# Side-chain swaps in a nanobody against a PIN domain protein

Target, a PIN domain-containing protein from Pseudomonadota: MRIVLDTNAVLDLLHWHNAELDPVARALAGGRARLLCDAACLRELRTVLRYPKFGLDETAGAALYAAYLALIEELPLPEQPDPTLPRCRDREDQKFFDLAVRGHADLLVSRDRAVLRLGRHRLCPPTLKVVAPPALPALLD

Starting nanobody: QLQLVESGGGLVQAGGSMRLSCAASRNVETYRVGWHRQAPGKQRELVAKILLRFPYYADSVKGRFTISRDNTKNTVYLQMNSLKVEDTAVYYCAAYSLRNGEDYWGQGTQVTVSS

A model of the two together, with the target as the first chain:
Amino acid sequence: MRIVLDTNAVLDLLHWHNAELDPVARALAGGRARLLCDAACLRELRTVLRYPKFGLDETAGAALYAAYLALIEELPLPEQPDPTLPRCRDREDQKFFDLAVRGHADLLVSRDRAVLRLGRHRLCPPTLKVVAPPALPALLD
Amino acid sequence: QLQLVESGGGLVQAGGSMRLSCAASRNVETYRVGWHRQAPGKQRELVAKILLRFPYYADSVKGRFTISRDNTKNTVYLQMNSLKVEDTAVYYCAAYSLRNGEDYWGQGTQVTVSS
Repeated sequence: MRIVLDTNAVLDLLHWHNAELDPVARALAGGRARLLCDAACLRELRTVLRYPKFGLDETAGAALYAAYLALIEELPLPEQPDPTLPRCRDREDQKFFDLAVRGHADLLVSRDRAVLRLGRHRLCPPTLKVVAPPALPALLD
Repeated sequence: QLQLVESGGGLVQAGGSMRLSCAASRNVETYRVGWHRQAPGKQRELVAKILLRFPYYADSVKGRFTISRDNTKNTVYLQMNSLKVEDTAVYYCAAYSLRNGEDYWGQGTQVTVSS
């Protein structure tokens, strides 16, 4: 199972330890899944880890970033965005959908309504499911 | 390069308990870390593994063995209770990197359960 997590899902997994992400953690532990990421998505994570609301000093933020790096398969960025893909109303979230399509992901995990809508678009690959965390037990357990 | 060092093995009577330790040279929270064992003349078999906070156990040890991790000490433990003679083996710590697919192995520690 090839999975892309948006930034909030990464934080739910590694920072908040939100039980709704436990199906992802169990699938990783069991060897049934792998996480995909790229440099653009990693840059967003580094930026977000500095936000005061997470209460992370530089050392703790770097440790969380390194922990995520150890869990992922990093894919190269394309030379330019694929113009044939459906457009996300939230432009900052386009990169997660593009990565999921480019990486042949089975799942893209997000709570963002604009991202979730892309999964219902007629041009979304039929093999890609875009889901919120509550749907994960039925897909991964 | 990740180094793993096992300790805590030895001789114990059946019904007894023992705790094995696997000290890692760096944080292994995001590695799949496990214990394997090999009895004389048998193939090496998985005993238990852990990733993040989620353990997995072989059926032969479920309910008797507990795998745990102390991230502040970079150490993974195997608590073995209700030991049986058939638990006699060399126990190896192993860590699997999800990022690069490489395995890292310790040197092993002998556990001998006498009747």

The site lay mostly on target helices, around Leu13 and Leu14, Ala25 to Gly30, and Ala67 to Leu71, with nearby loop residues and Arg34 on a strand. All structures and binding effects described here were computed, and none was measured. Numbering is sequential along each chain and follows no antibody scheme.

All three binding loops of the starting nanobody reached the target. In CDR1, Thr30 rested on target Ala67 and Leu71, while Arg32 hydrogen-bonded to the backbone of target Leu28. In CDR2, Leu51 lay against target Leu28, Ala29 and Leu71, Leu52 met target Leu14, Arg53 formed a salt bridge with target Asp22, and Phe54 covered target Asp22, Ala25 and Arg26. In CDR3, Leu98 touched target Leu28 and Leu71, and Arg99 engaged target Leu69, Ala70 and Glu74.

Each variant was compared with the reference, meaning the best design up to that point.

## Aspartate in place of Tyr56

For aspartate in place of Tyr56, the model expected binding to rise sharply, and this variant became the reference. Neither side chain held a steady target contact from this CDR2 position. Elsewhere, binder Thr30 and Arg32 gained hydrogen bonds to the backbones of target Ala67 and Ala29, respectively, so the benefit may have been indirect.

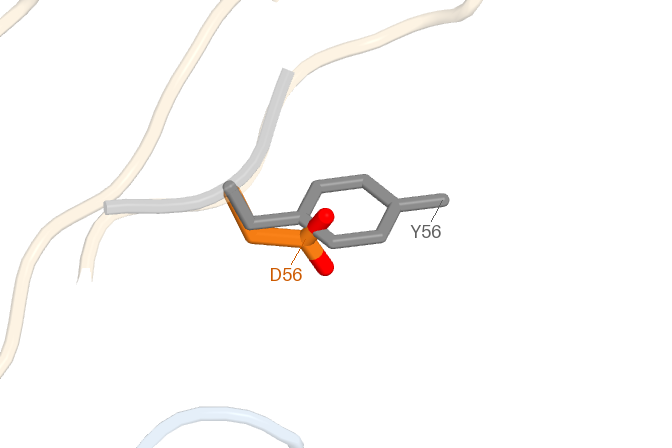
Aspartate (orange) replaces Tyr56 (gray), with no target residue, blue in other close-ups, near enough to be drawn. Each close-up shows one of several predicted models, with close polar atoms joined by dashes; the text follows the consensus of the predictions, so the two can differ.

## Histidine in place of Arg53

With histidine in place of Arg53, the nanobody ranked far below the reference in predicted binding. Arginine had paired with target Asp22, whereas histidine, shorter and mostly neutral, found no steady partner. Losing that salt bridge, along with the hydrogen bond from binder Thr30, plausibly explained the drop.

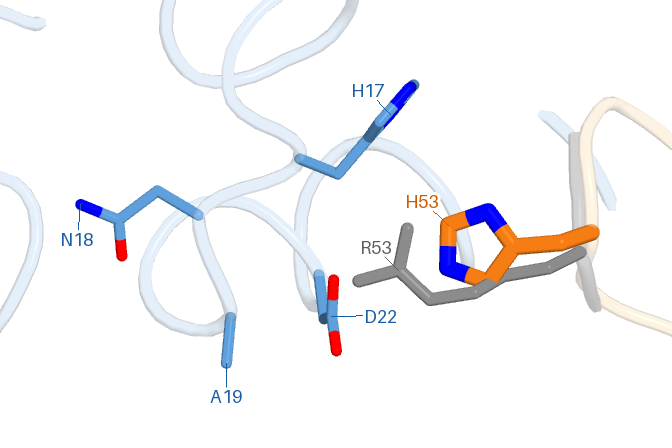
Histidine replaces Arg53 near target His17, Asn18 and Asp22.

## Aspartates in place of Leu51 and Ser97

Aspartates in place of Leu51 and Ser97 greatly weakened the modelled association, leaving no reliable pose. Leu51 had rested on target Leu28 and Ala29, while Ser97 in CDR3 only grazed target Ala70. Burying a charge against such nonpolar residues is usually costly, but neither swap was tested alone.

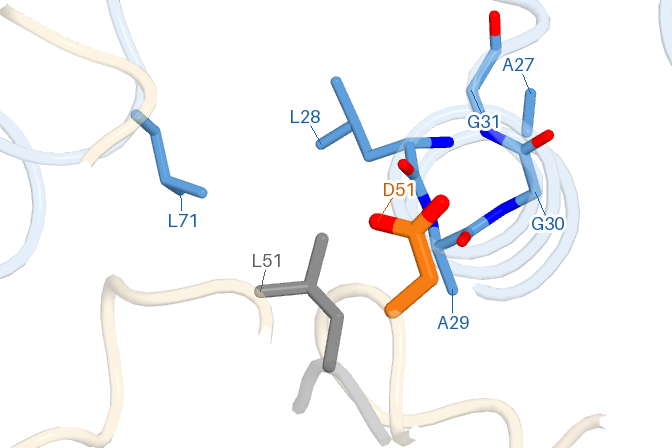
Aspartate replaces Leu51, overlaid on the earlier pose near target Leu28, Ala29 and Leu71.

## Arginine in place of Ser97, tryptophan in place of Leu98

The variant with arginine in place of Ser97 and tryptophan in place of Leu98 was predicted to bind far less avidly than the reference. It could not be placed with confidence. Leu98 had fitted against target Leu28 and Leu71, where two bulkier neighbors may have lacked room, though either could have been responsible.

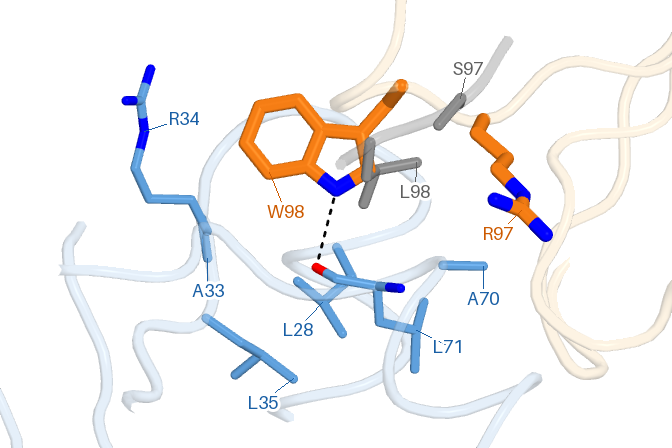
Arginine and tryptophan replace Ser97 and Leu98 near target Leu28, Arg34, Ala70 and Leu71.

## Leucine in place of Arg99

For leucine in place of Arg99, binding was expected to fall steeply, and no trustworthy pose emerged. Arginine had lain along target Leu69 and Ala70, hydrogen-bonded to both backbones and paired with target Glu74. A leucine side chain offers neither charge nor hydrogen bonds, which probably mattered here.

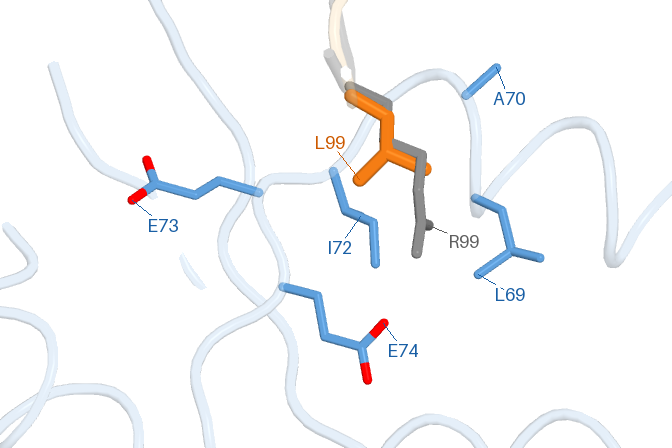
Leucine replaces Arg99 near target Leu69, Ala70 and Glu74.

## Glycine in place of Leu52

Glycine in place of Leu52 put predicted binding far below that of the reference, with the pose uncertain. In the reference, Leu52 leaned on target Ala25. Glycine removed that nonpolar side chain and may also have loosened CDR2.

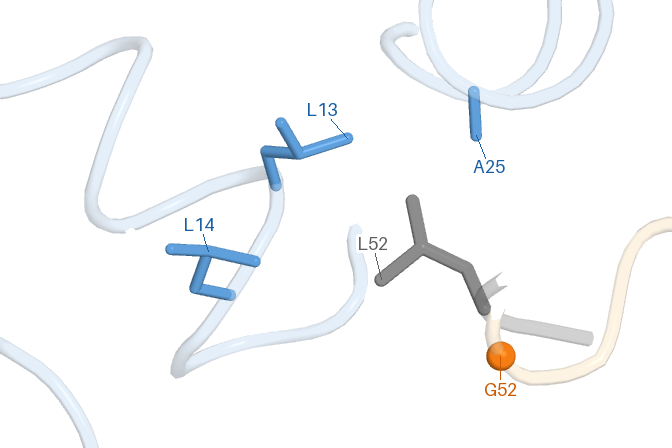
Glycine replaces Leu52 near target Leu13, Leu14 and Ala25.

## Methionine in place of Lys49

Methionine in place of Lys49 greatly strengthened the computed association and joined Asp56 in the reference. Both side chains only brushed target Ala29 from CDR2. However, binder Thr30 gained packing with target Ala70, and binder Arg32 with target Ala29 and Gly31. The binder also lost the Thr30 hydrogen bond and the contact between Leu52 and target Ala25. Removing a charge beside a nonpolar surface may have helped CDR1 settle.

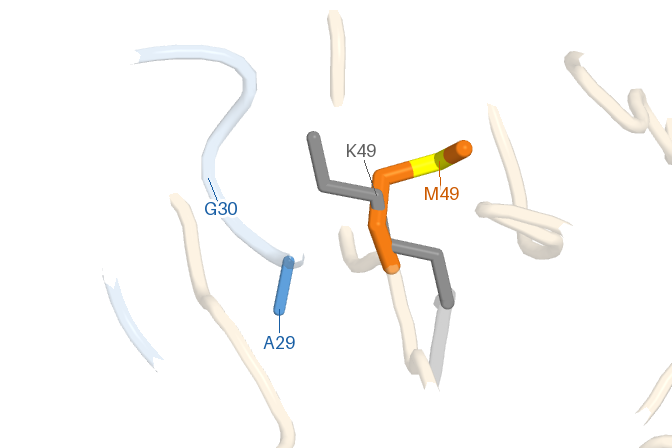
Methionine replaces Lys49 near target Ala29 and Gly30.

## Isoleucine in place of Pro55

The variant with isoleucine in place of Pro55 was expected to bind less avidly than the reference. Proline had made no steady contact, and isoleucine merely skimmed target Arg26 and Ala29. Binder Leu52 gained target Ala67 and Leu71 as binder Thr30 lost them, binder Phe54 reached target Leu13, and the salt bridge to target Asp22 disappeared. Releasing proline's backbone constraint apparently rearranged CDR2 at a net cost.

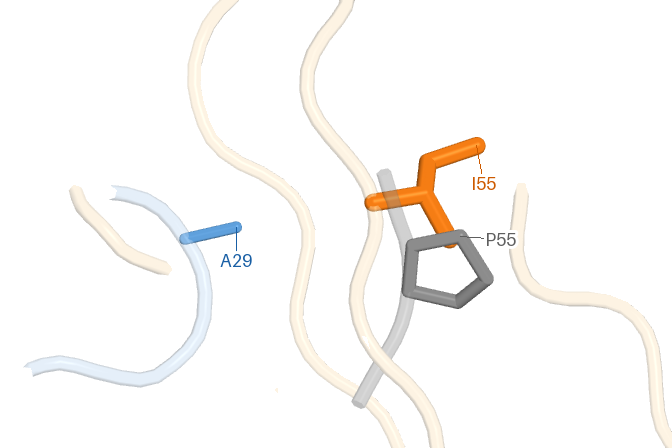
Isoleucine replaces Pro55 near target Ala29.

## Methionine in place of Leu51, phenylalanine in place of Arg99

For methionine in place of Leu51 with phenylalanine in place of Arg99, the model expected a large fall in binding. Methionine kept target Leu28 and Ala29 but lost Leu71. Phenylalanine only grazed target Leu69, Ala70 and Ile72, and the backbone hydrogen bond to Ala70 vanished. Both positions gave up contacts, so the blame could not be divided.

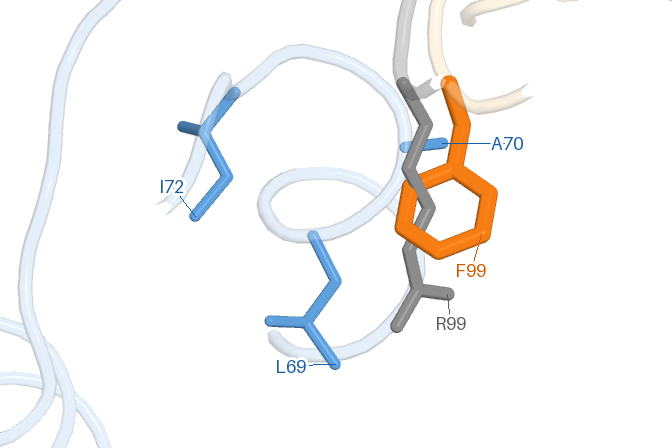
Phenylalanine replaces Arg99 near target Leu69, Ala70 and Ile72.

## Valine in place of Thr30, tyrosine in place of Arg32

With valine in place of Thr30 and tyrosine in place of Arg32, the nanobody ranked as a far weaker predicted binder and had no dependable pose. Thr30 had touched target Ala67, Ala70 and Leu71, while binder Arg32 had hydrogen-bonded to the backbones of target Leu28 and Ala29. Either swap could have unseated CDR1.

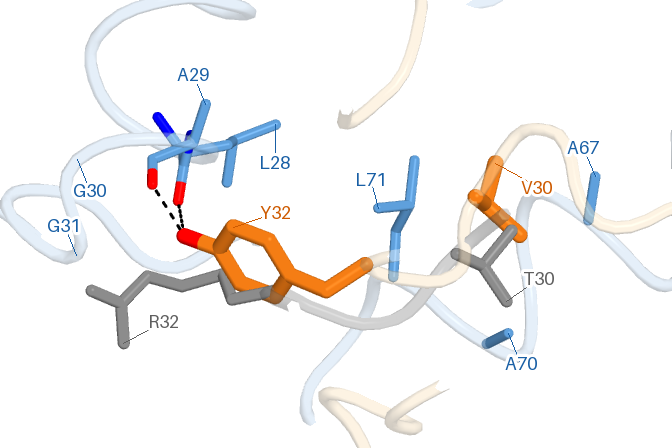
Valine and tyrosine replace binder Thr30 and Arg32 near target Leu28, Ala29, Ala67 and Leu71.

## Asparagine in place of Arg32

Relative to the reference, asparagine in place of binder Arg32 greatly weakened the predicted association. Both hydrogen bonds to the target backbone survived, but packing shrank from target Leu28, Ala29 and Gly31 to Ala29 alone. This suggested that arginine's length or charge mattered beyond its hydrogen bonds.

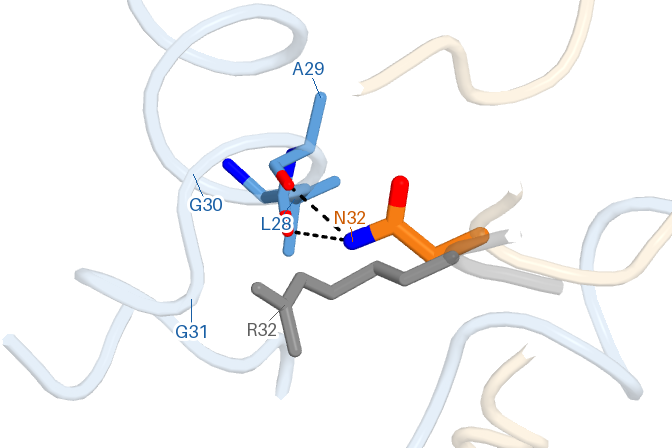
Asparagine replaces binder Arg32 near target Leu28, Ala29 and Gly31.

## Threonine in place of Arg32, methionine in place of Asp56

The variant with threonine in place of binder Arg32 and methionine in place of Asp56 was computed to bind far less avidly, and its pose was unresolved. In the reference, Asp56 now touched target Gly30 and formed a salt bridge with the target's own Arg32. Methionine cannot make that pair and threonine lacks arginine's reach, so both may have contributed.

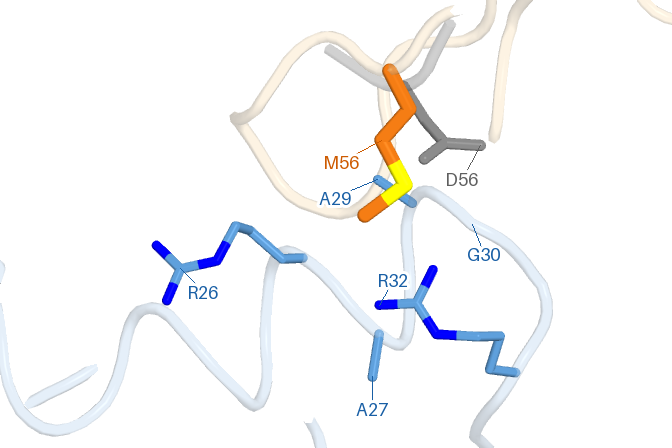
Methionine replaces Asp56, overlaid on the earlier pose near target Arg26, Gly30 and Arg32.

## Glutamine in place of Arg99

For glutamine in place of Arg99, the model expected binding to fall. Glutamine touched target Ala70 and hydrogen-bonded to its backbone, but lost target Leu69. Binder Leu98 gained a backbone hydrogen bond to target Arg34, while binder Thr30, Arg53 and Phe54 each lost a contact. A shorter polar side chain seemed to do only part of arginine's job.

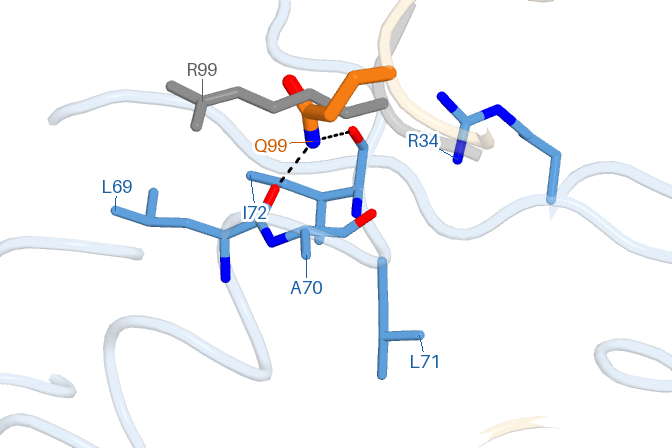
Glutamine replaces Arg99 near target Arg34, Leu69 and Ala70.

## Phenylalanine in place of Arg32

With phenylalanine in place of binder Arg32, predicted binding ranked far below the reference, and no convincing pose was found. A rigid ring cannot donate the hydrogen bonds that arginine had made to target Leu28 and Ala29, so bulk alone appeared insufficient.

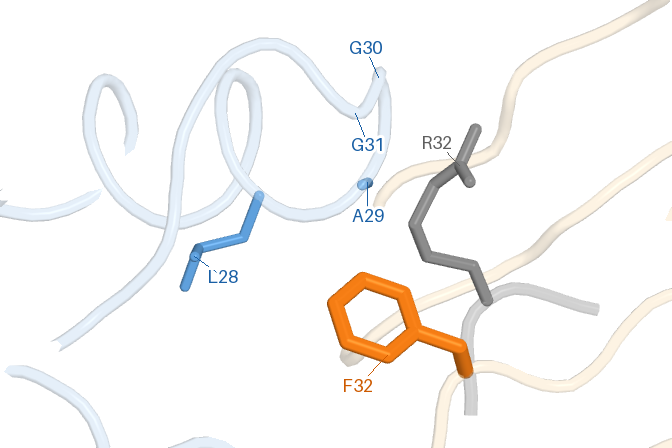
Phenylalanine replaces binder Arg32 near target Leu28 through Gly31.

## Lysine in place of Phe54

Lysine in place of Phe54 greatly weakened the modelled association. Lysine kept the ring's contacts with target Asp22, Ala25 and Arg26 and formed a salt bridge with Asp22, but binder Arg53 lost its own bridge to that residue. The binder had seemingly given up a broad nonpolar face for no extra charge pair, and added packing by its Leu52 did not compensate.

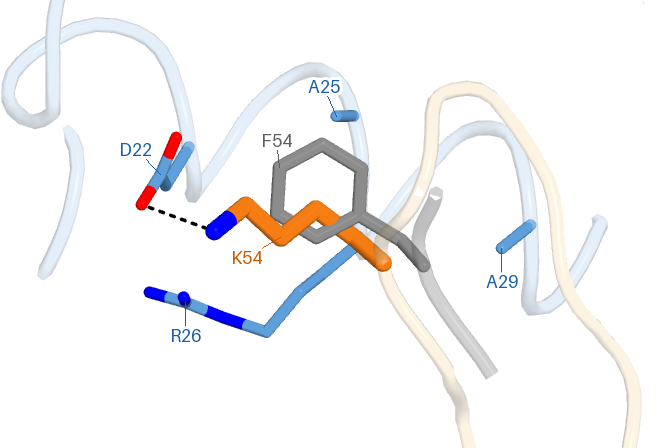
Lysine replaces Phe54 near target Asp22, Ala25 and Arg26.

## Arginine in place of Phe54

The variant with arginine in place of Phe54 was predicted to bind far less avidly than the reference. Its pose was too uncertain to supply contacts. Together with lysine, it suggested that positive charge was a poor substitute for the ring over target Ala25, even with target Asp22 nearby.

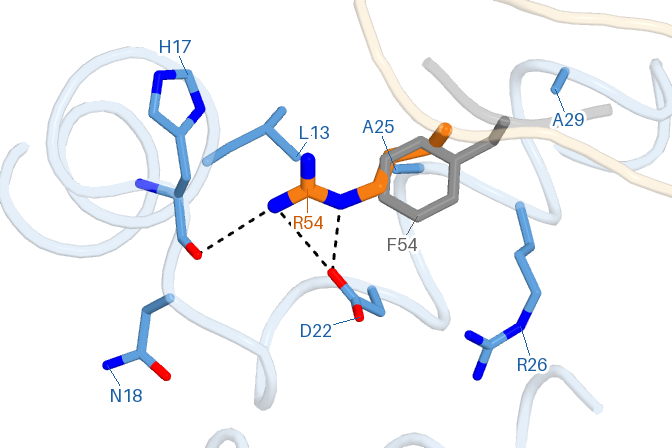
Arginine replaces Phe54 near target Leu13, Asp22, Ala25 and Arg26.

## Isoleucine in place of Pro55, glutamate in place of Tyr96

For isoleucine in place of Pro55 with glutamate in place of Tyr96, the model expected binding to rise, and both swaps entered the reference. Contacts shifted as they had with isoleucine alone, with binder Leu52 reaching target Ala67 and Leu71 and binder Phe54 reaching target Leu13. Because isoleucine alone had lost to the same reference, Glu96 in CDR3 evidently made the difference, at least alongside Ile55. Neither tyrosine nor glutamate steadily touched the target, so the contacts did not explain why.

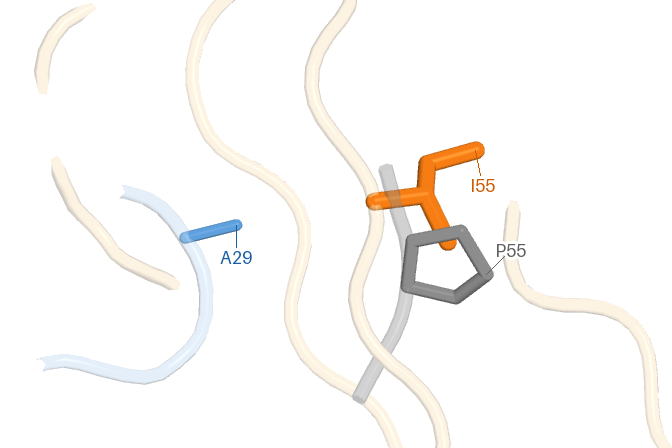
Isoleucine replaces Pro55 in the double variant, near target Ala29.

## Leucine in place of Phe54

With leucine in place of Phe54, the nanobody ranked below the reference in predicted binding. The ring had by now settled among target Leu13, Leu14, Ala25, Leu28 and Leu71. Leucine kept only the last three, and binder Leu51 and Leu98 also lost contacts. It was suitably nonpolar but probably too small to span the patch.

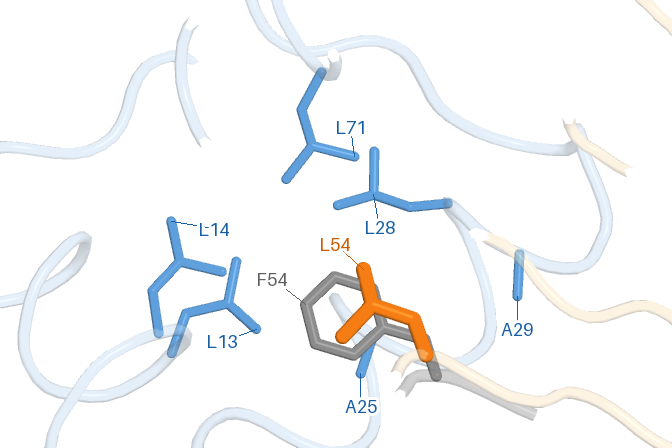
Leucine replaces Phe54 near target Leu13, Leu14, Ala25, Leu28 and Leu71.

## The final design

Best design overall: QLQLVESGGGLVQAGGSMRLSCAASRNVETYRVGWHRQAPGKQRELVAMILLRFIDYADSVKGRFTISRDNTKNTVYLQMNSLKVEDTAVYYCAAESLRNGEDYWGQGTQVTVSS

This nanobody carried Met49, Ile55, Asp56 and Glu96. It ranked far above the start in predicted binding, and its interface was modelled with confidence.

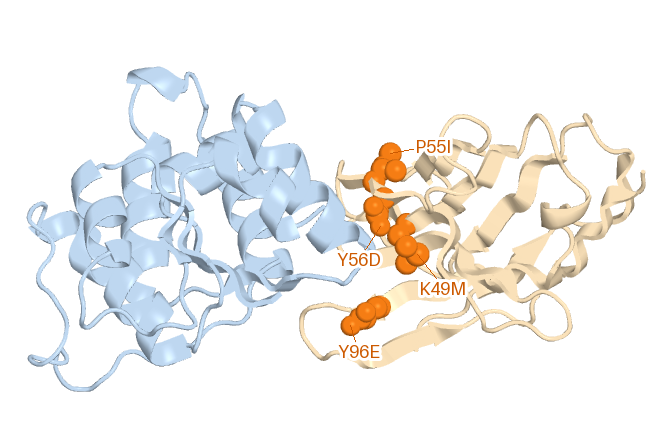
The final complex shows the target in pale blue, the binder in pale orange and the side chains that differ from the start as orange spheres.

## What this target wants from a binder

The predictions favored nonpolar cover for the helical surface around target Leu28 and Leu71, supplied by binder Leu51, Leu52, Phe54 and Leu98. Phenylalanine outranked every replacement tried at position 54, and leucine far outranked glycine at 52. The evidence for positions 51 and 98 came only from paired swaps.

Around that core, they favored arginine at binder positions 32, 53 and 99. In the final complex, binder Arg32 lay along target Ala29 to Gly31 and Arg53 hydrogen-bonded to target His17, although Arg99 was no longer among the steady contacts. Aspartate suited position 56, where it came to pair with target Arg32. Met49, and Glu96 together with Ile55, were also favored despite little direct contact.

The predictions argued against positive charge at binder position 54, shorter or nonpolar substitutes for the three arginines, and Ile55 without Glu96. The paired swaps also warned against aspartates at 51 and 97 together, and against enlarging 97 and 98 at once.